The binder covers a largely helical surface on its target, a DUF4192 family protein, where a patch of nonpolar side chains is bordered by charged ones, most of them acidic.

Target: MVSSEIILGLQDPQTRDAALSTGEGDDLPYERQLWGNLARRCVPPHTDKAPPLLTLLGWAAWRQGDTTTASHAFTDALDIYPGYTLAGLLLGEIRTECDPASILEVFRDEAARFTASRADLDTL

Starting minibinder: MSKAKELAEKAVELVIKGDKESKTKARDALEEAFLDLLEETGDIEEAIEKLRSYIKEALKEKGISDSSLLTYLNFTLFLVADREEYENN

A model of the two together, with the target as the first chain:
Amino acid sequence: MVSSEIILGLQDPQTRDAALSTGEGDDLPYERQLWGNLARRCVPPHTDKAPPLLTLLGWAAWRQGDTTTASHAFTDALDIYPGYTLAGLLLGEIRTECDPASILEVFRDEAARFTASRADLDTL
Amino acid sequence: MSKAKELAEKAVELVIKGDKESKTKARDALEEAFLDLLEETGDIEEAIEKLRSYIKEALKEKGISDSSLLTYLNFTLFLVADREEYENN
């Protein structure tokens, strides 16, 4: 899958939310590199495609304990599109010193709910 | 009492129970509450803020301070609202 297809796919909230729910501790450095590289490819006139990638970058960094990188990434997403609510929520939670594991639980529960719903349909 | 407020109270109780089935029902209750408020207000942001207020009131009535429960419920509400907005565009 080429980079442009991945970038465009992540504009879809369901695809973005699935990406938020994945990754374990050892995967996070690779995820940061992936999201950072993809965000840098969002050059004019496609700069407006960067906020989901920057948010994923910041999320991965935060889960590693790197709140400085996370805050910058969420801020960069909001500089491009001030209405990108997810980045704003995550930035607010960093400032209250929330444990990101609590938020990860939400993303994982949502992903599991979607998967379970499909499984129910398949068993008919 | 409004339907949305009752659903928000139900969602809070279900998240407190904390098992997977209860959390699924909580998500469903928040979705129903959000849709009811969206129909009432005609505005996504207003519906979110009203529902968030109901959640905070329910937590306060149970003596629960700001905690992972509020964070869980706020992000669940975001996911409900964000997906509903996308599906209608």

All structures and outcomes here are computed, and none comes from an experiment. Each trial mutates the baseline, meaning the best binder so far, and the mutations are dropped unless they improve on it.

## Trial 1: Tyr72 and Thr76

With asparagine in place of Tyr72 and tyrosine in place of Thr76, how does predicted binding compare with the baseline? It is roughly level. On the binder's fourth helix, position 72 loses its hydrogen bond to target Asp109, but Tyr76, one turn along, makes its own. One tyrosine may be standing in for the other.

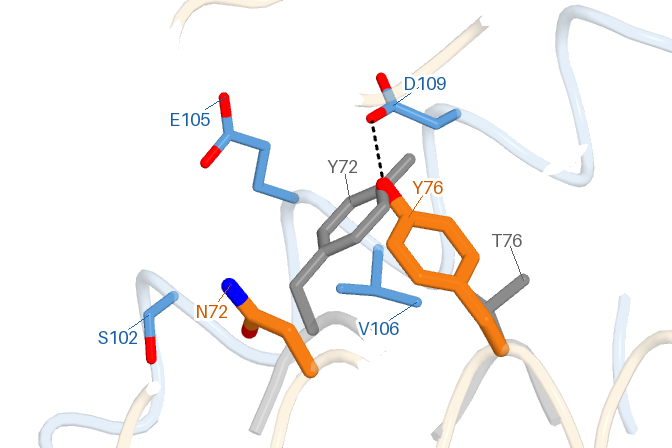
Asn72 and Tyr76 near target Val106 and Asp109, with old side chains gray, new ones orange and target residues blue. Here and below, any dashes link polar atoms that lie close in one sampled model; only those that persist from model to model count as bonds in the text.

## Trial 2: Phe75 and Arg83

Is the binder predicted to be stronger with aspartate in place of Phe75 and isoleucine in place of Arg83? No, far weaker, and it cannot be reliably placed on the target. Phe75 normally nestles among target Leu89, Leu90, Ile103, Val106 and Phe107, where burying a charge should be costly. Isoleucine also cannot reproduce Arg83's salt bridges to target Asp17 and Glu110.

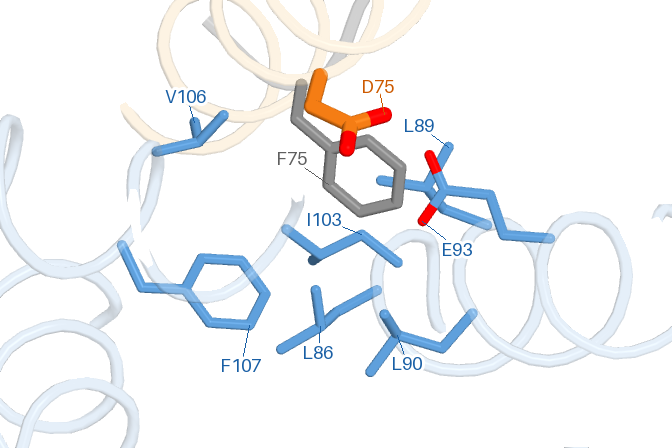
Aspartate in place of Phe75, with target Leu89, Leu90 and Phe107.

## Trial 3: Ser67 and Thr71

Is predicted binding better with arginine in place of Ser67 and valine in place of Thr71? Better, yes, and this becomes the baseline. Where serine has no lasting contact, Arg67 forms a salt bridge with target Glu93 and touches Thr96. Val71 gives up a hydrogen bond to that glutamate but stays against target Ile103, a fitting nonpolar neighbor. Either mutation could supply the gain.

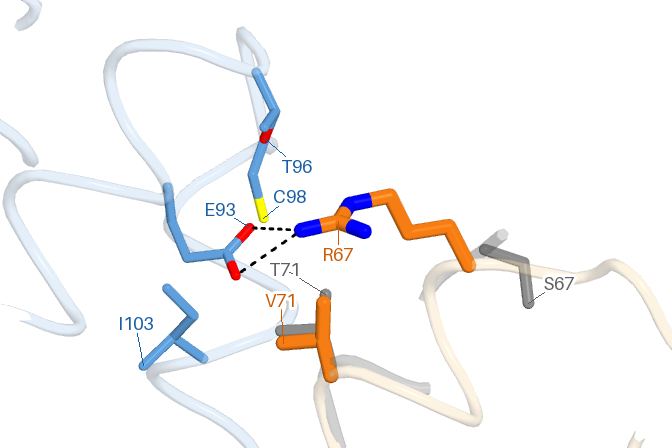
The new Arg67 and Val71 beside target Glu93, Thr96 and Ile103.

## Trial 4: Arg27 and Arg67

Do tyrosine in place of Arg27 and lysine in place of Arg67 weaken or strengthen the modelled association? They do neither. On the binder's second helix, Tyr27 sheds both a salt bridge to target Glu110 and a likely repulsion from target Arg113, effects that may cancel. Lys67 preserves the bridge to target Glu93.

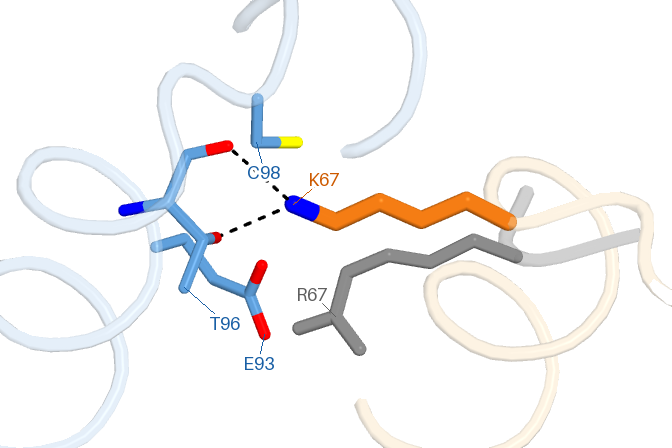
Lysine in place of Arg67, beside target Glu93 and Thr96.

## Trial 5: Thr76 and Arg83

Is it true that predicted binding suffers with phenylalanine in place of Thr76 and tyrosine in place of Arg83? True, and badly. Phe76 rests against target Val106, while Tyr83 touches only target Gln14. Losing arginine's salt bridges to target Asp17 and Glu110 is a plausible cause, though the bulk at position 76 may contribute.

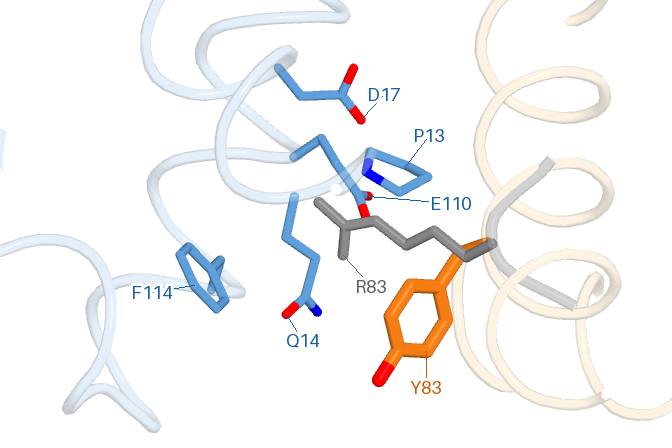
Tyrosine in place of Arg83, near target Gln14, Asp17 and Glu110.

## Trial 6: Lys23, Glu31 and Arg67

Does arginine in place of both Lys23 and Glu31, with alanine in place of Arg67, affect binding? It seems to: predicted binding weakens sharply. Arg23 keeps the salt bridges to target Glu105 and Asp109, and position 31 has no steady partner before or after. Suspicion falls on Ala67, which cannot pair with target Glu93.

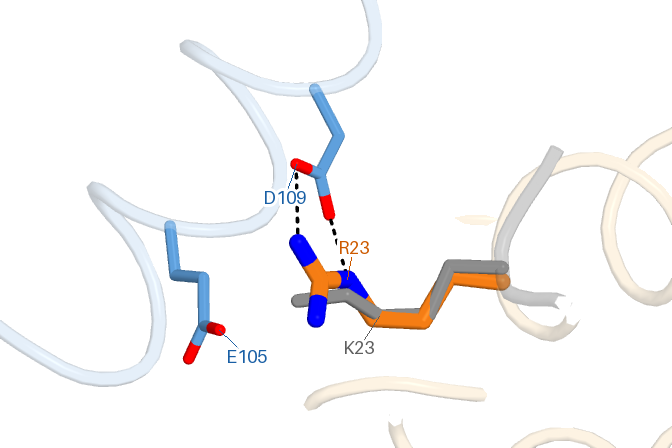
Arginine in place of Lys23, beside target Glu105 and Asp109.

## Trial 7: Thr24 and Ile48

With asparagine in place of Thr24 and phenylalanine in place of Ile48, how does the variant stack up against the baseline? It is predicted to be ahead, and both mutations carry forward. Threonine only grazes target Arg113, whereas Asn24 lies against it and forms a hydrogen bond. Phe48 newly reaches target Thr85 from the binder's third helix. Both contacts may help.

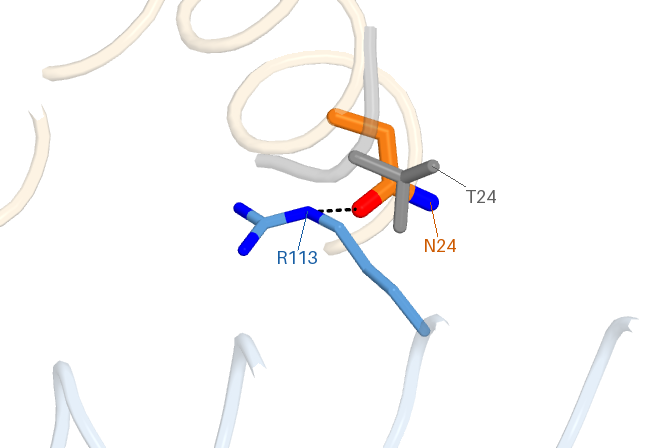
Asparagine in place of Thr24, beside target Arg113.

## Trial 8: Lys62 and Asn74

Does leucine in place of both Lys62 and Asn74 make a stronger binder? No, the prediction is weaker. Neither position steadily touches the target before or after, so the contacts leave this unexplained.

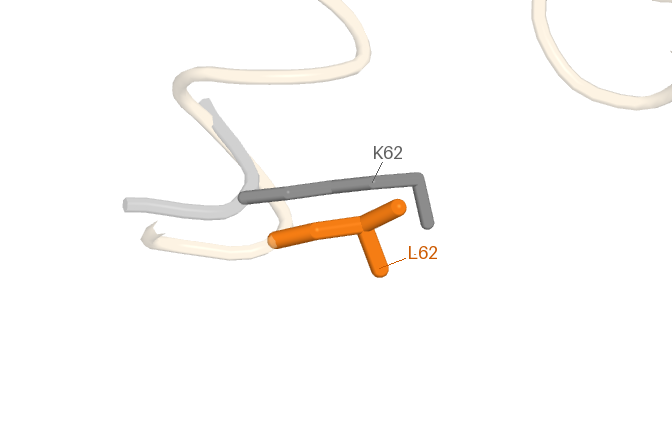
Leucine in place of Lys62, with no target residue close enough to draw.

## Trial 9: Arg27, Phe78 and Arg83

Does predicted binding improve with isoleucine in place of Arg27, methionine in place of Phe78 and glycine in place of Arg83? No, it is much worse. Ile27 loses the bridge to target Glu110. Met78 still meets target Thr85, Leu86 and Leu89, though perhaps less snugly than a ring. Arg83 only brushes the target in this baseline, so any harm from glycine may come from loosening the helix.

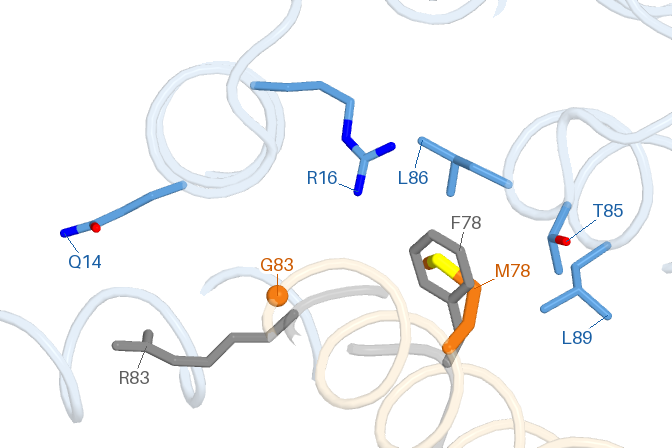
The new Met78 and Gly83, with target Gln14, Thr85, Leu86 and Leu89.

## Trial 10: Lys17, Arg27 and Leu69

Does isoleucine in place of Lys17, with tyrosine in place of both Arg27 and Leu69, weaken or strengthen the computed association? It strengthens it, giving a new baseline. Tyr27 leans on target Arg113 without charge repulsion, at the price of the bridge to target Glu110. That tyrosine brings no net gain in trial 4, so Ile17 and Tyr69 may matter despite having no steady target contact.

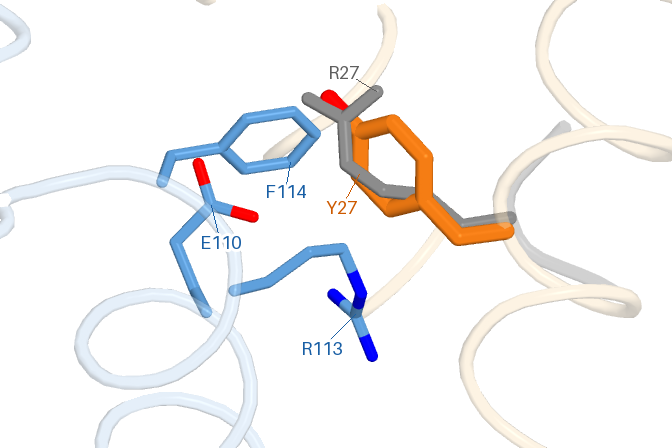
Tyrosine in place of Arg27, near target Glu110 and Arg113.

## Trial 11: Tyr72 and Arg83

With asparagine in place of Tyr72 and alanine in place of Arg83, predicted binding falls short of the baseline: true or false? True. Asn72 keeps target Val106 but loses Glu105 and Asp109, and unlike in trial 1, no second tyrosine restores the hydrogen bond. Ala83 forfeits the bridge to target Glu110 and contact with Phe114. Both losses may count.

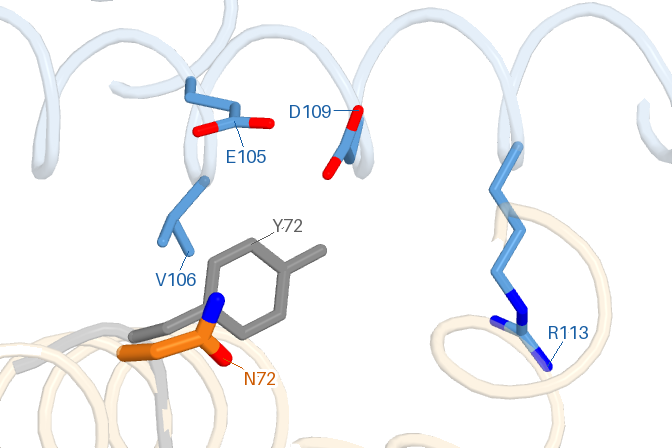
Asparagine in place of Tyr72, near target Glu105, Val106 and Asp109.

## Trial 12: Met1 and Glu49

Do serine in place of Met1 and lysine in place of Glu49 affect predicted binding? They don't appear to. The positions lie at the binder's tip and on its third helix, and neither engages the target in either design.

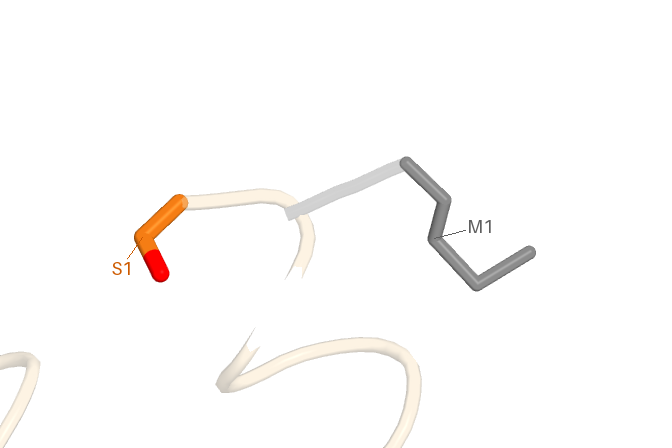
Serine in place of Met1, with the old binder overlaid on the new pose and no target residue nearby.

## Trial 13: Asn24, Tyr27 and Phe75

Where does predicted binding stand with lysine in place of Asn24, glutamate in place of Tyr27 and methionine in place of Phe75? Far behind the baseline. Lys24 loses the hydrogen bond to target Arg113. Glu27 pairs with that arginine but sits near the like charge of target Glu110. Met75 no longer touches target Glu93 or Phe107, suggesting a poorer fit in the nonpolar patch.

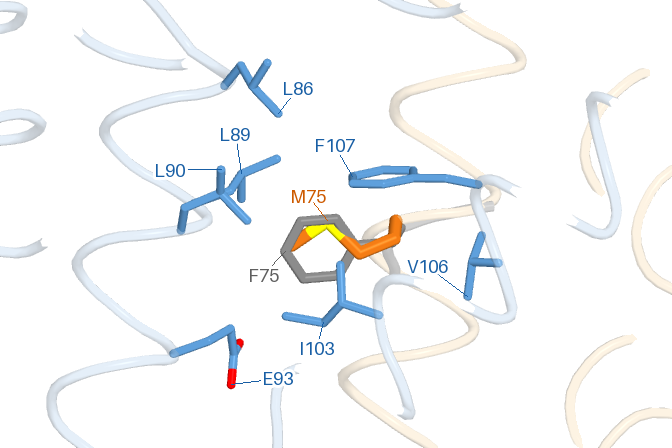
Methionine in place of Phe75, with target Leu89, Leu90, Val106 and Phe107.

## Trial 14: Phe48, Arg67 and Glu87

Is the binder stronger with tryptophan in place of Phe48, serine in place of Arg67 and aspartate in place of Glu87? No, it is predicted to be much weaker. Trp48 settles against target Leu89, and position 87 remains without a partner. Ser67 loses arginine's hold on target Glu93 and Thr96, a likely cost that echoes trial 6.

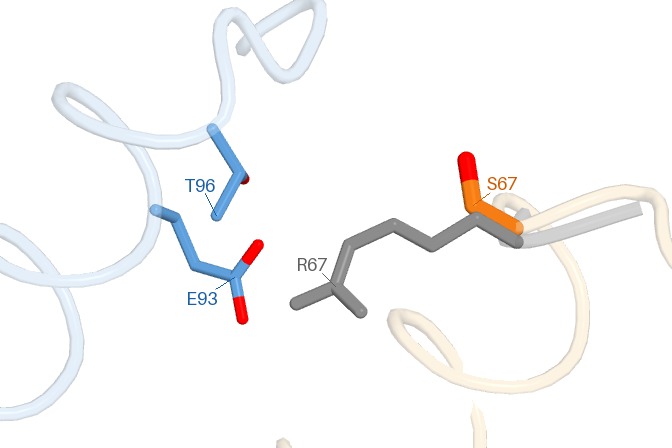
Serine in place of Arg67, near target Glu93 and Thr96.

## Trial 15: Phe75 and Leu79

Is modelled binding better with lysine in place of both Phe75 and Leu79? No, it is far worse, and no dependable bound structure emerges. Both original side chains lie against target Val106, with Phe75 deep among nonpolar neighbors. Alongside trial 2, this suggests that the patch tolerates neither charge.

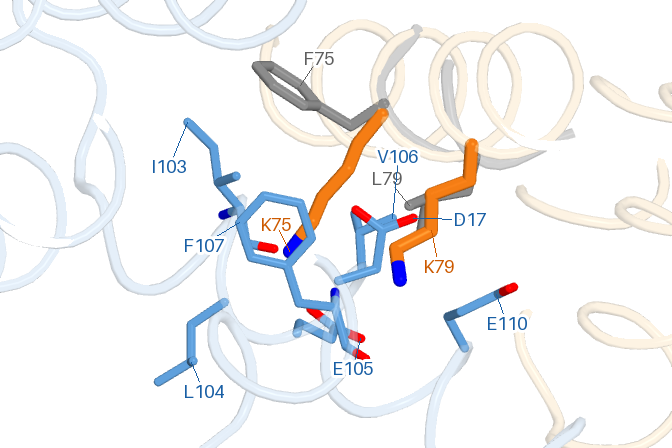
The new Lys75 and Lys79, overlaid on the baseline pose near target Val106, Phe107 and Glu110.

## Trial 16: Phe75 and Phe78

Do methionine in place of Phe75 and tyrosine in place of Phe78 tighten or loosen the predicted association? They loosen it greatly. Tyr78 retains its neighbors and adds a hydrogen bond to target Arg16, but Met75 loses target Leu89, Leu90 and Glu93. A flexible chain seems unable to span the patch as the ring does.

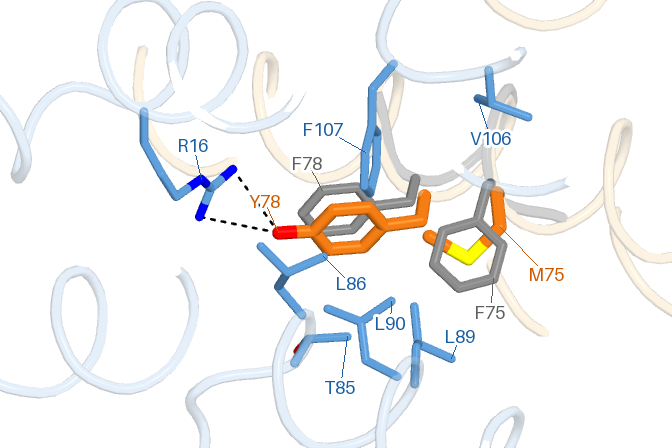
The new Met75 and Tyr78, with target Arg16, Leu86, Leu89 and Phe107.

## Trial 17: Phe75 and Arg83

Is it true that tyrosine in place of Phe75 and lysine in place of Arg83 reduce predicted binding? True, by a wide margin. Tyr75 keeps the ring's contacts and hydrogen-bonds to the backbone of target Leu89 and Leu90, yet burying its hydroxyl may cost more than it returns. Lys83, though still positive, loses target Glu110 and Phe114. Either mutation could be responsible.

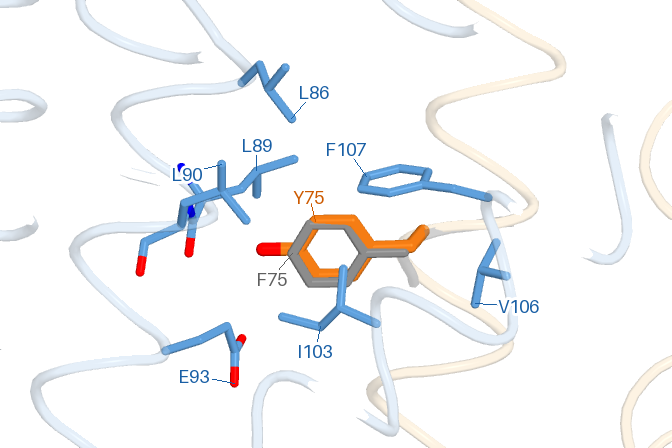
Tyrosine in place of Phe75, among target Leu89, Leu90, Ile103 and Phe107.

## What the target asks of a binder

The best design comes from trial 10 and is predicted to bind far better than the start. It carries Ile17, Asn24, Tyr27, Phe48, Arg67, Tyr69 and Val71.

Final sequence: MSKAKELAEKAVELVIIGDKESKNKAYDALEEAFLDLLEETGDIEEAFEKLRSYIKEALKEKGISDRSYLVYLNFTLFLVADREEYENN

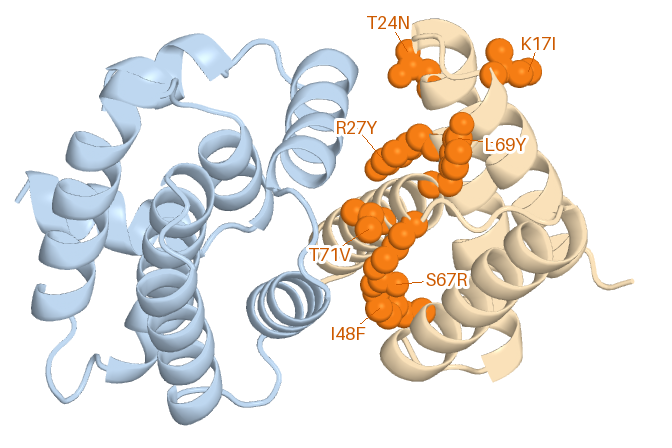
The final complex, with the target pale blue, the binder pale orange and the mutated side chains as orange spheres.

The predictions favor a nonpolar face on the binder's fourth helix, with phenylalanine at 75 filling the target's patch, flanked by Val71, Phe78 and Leu79. Around it, they favor long positive side chains reaching the acidic rim: arginine or lysine at 67 for target Glu93, arginine at 83 for target Glu110, and Lys23 for target Glu105 and Asp109. A binder tyrosine, here Tyr72, also hydrogen-bonds to that aspartate, while the neutral Asn24 and Tyr27 appear to suit target Arg113.

The predictions discourage charge, methionine or an added hydroxyl at binder position 75, a short side chain at 67, and replacing Arg83. Because every trial combines mutations, these preferences are inferences, firmest where several variants agree.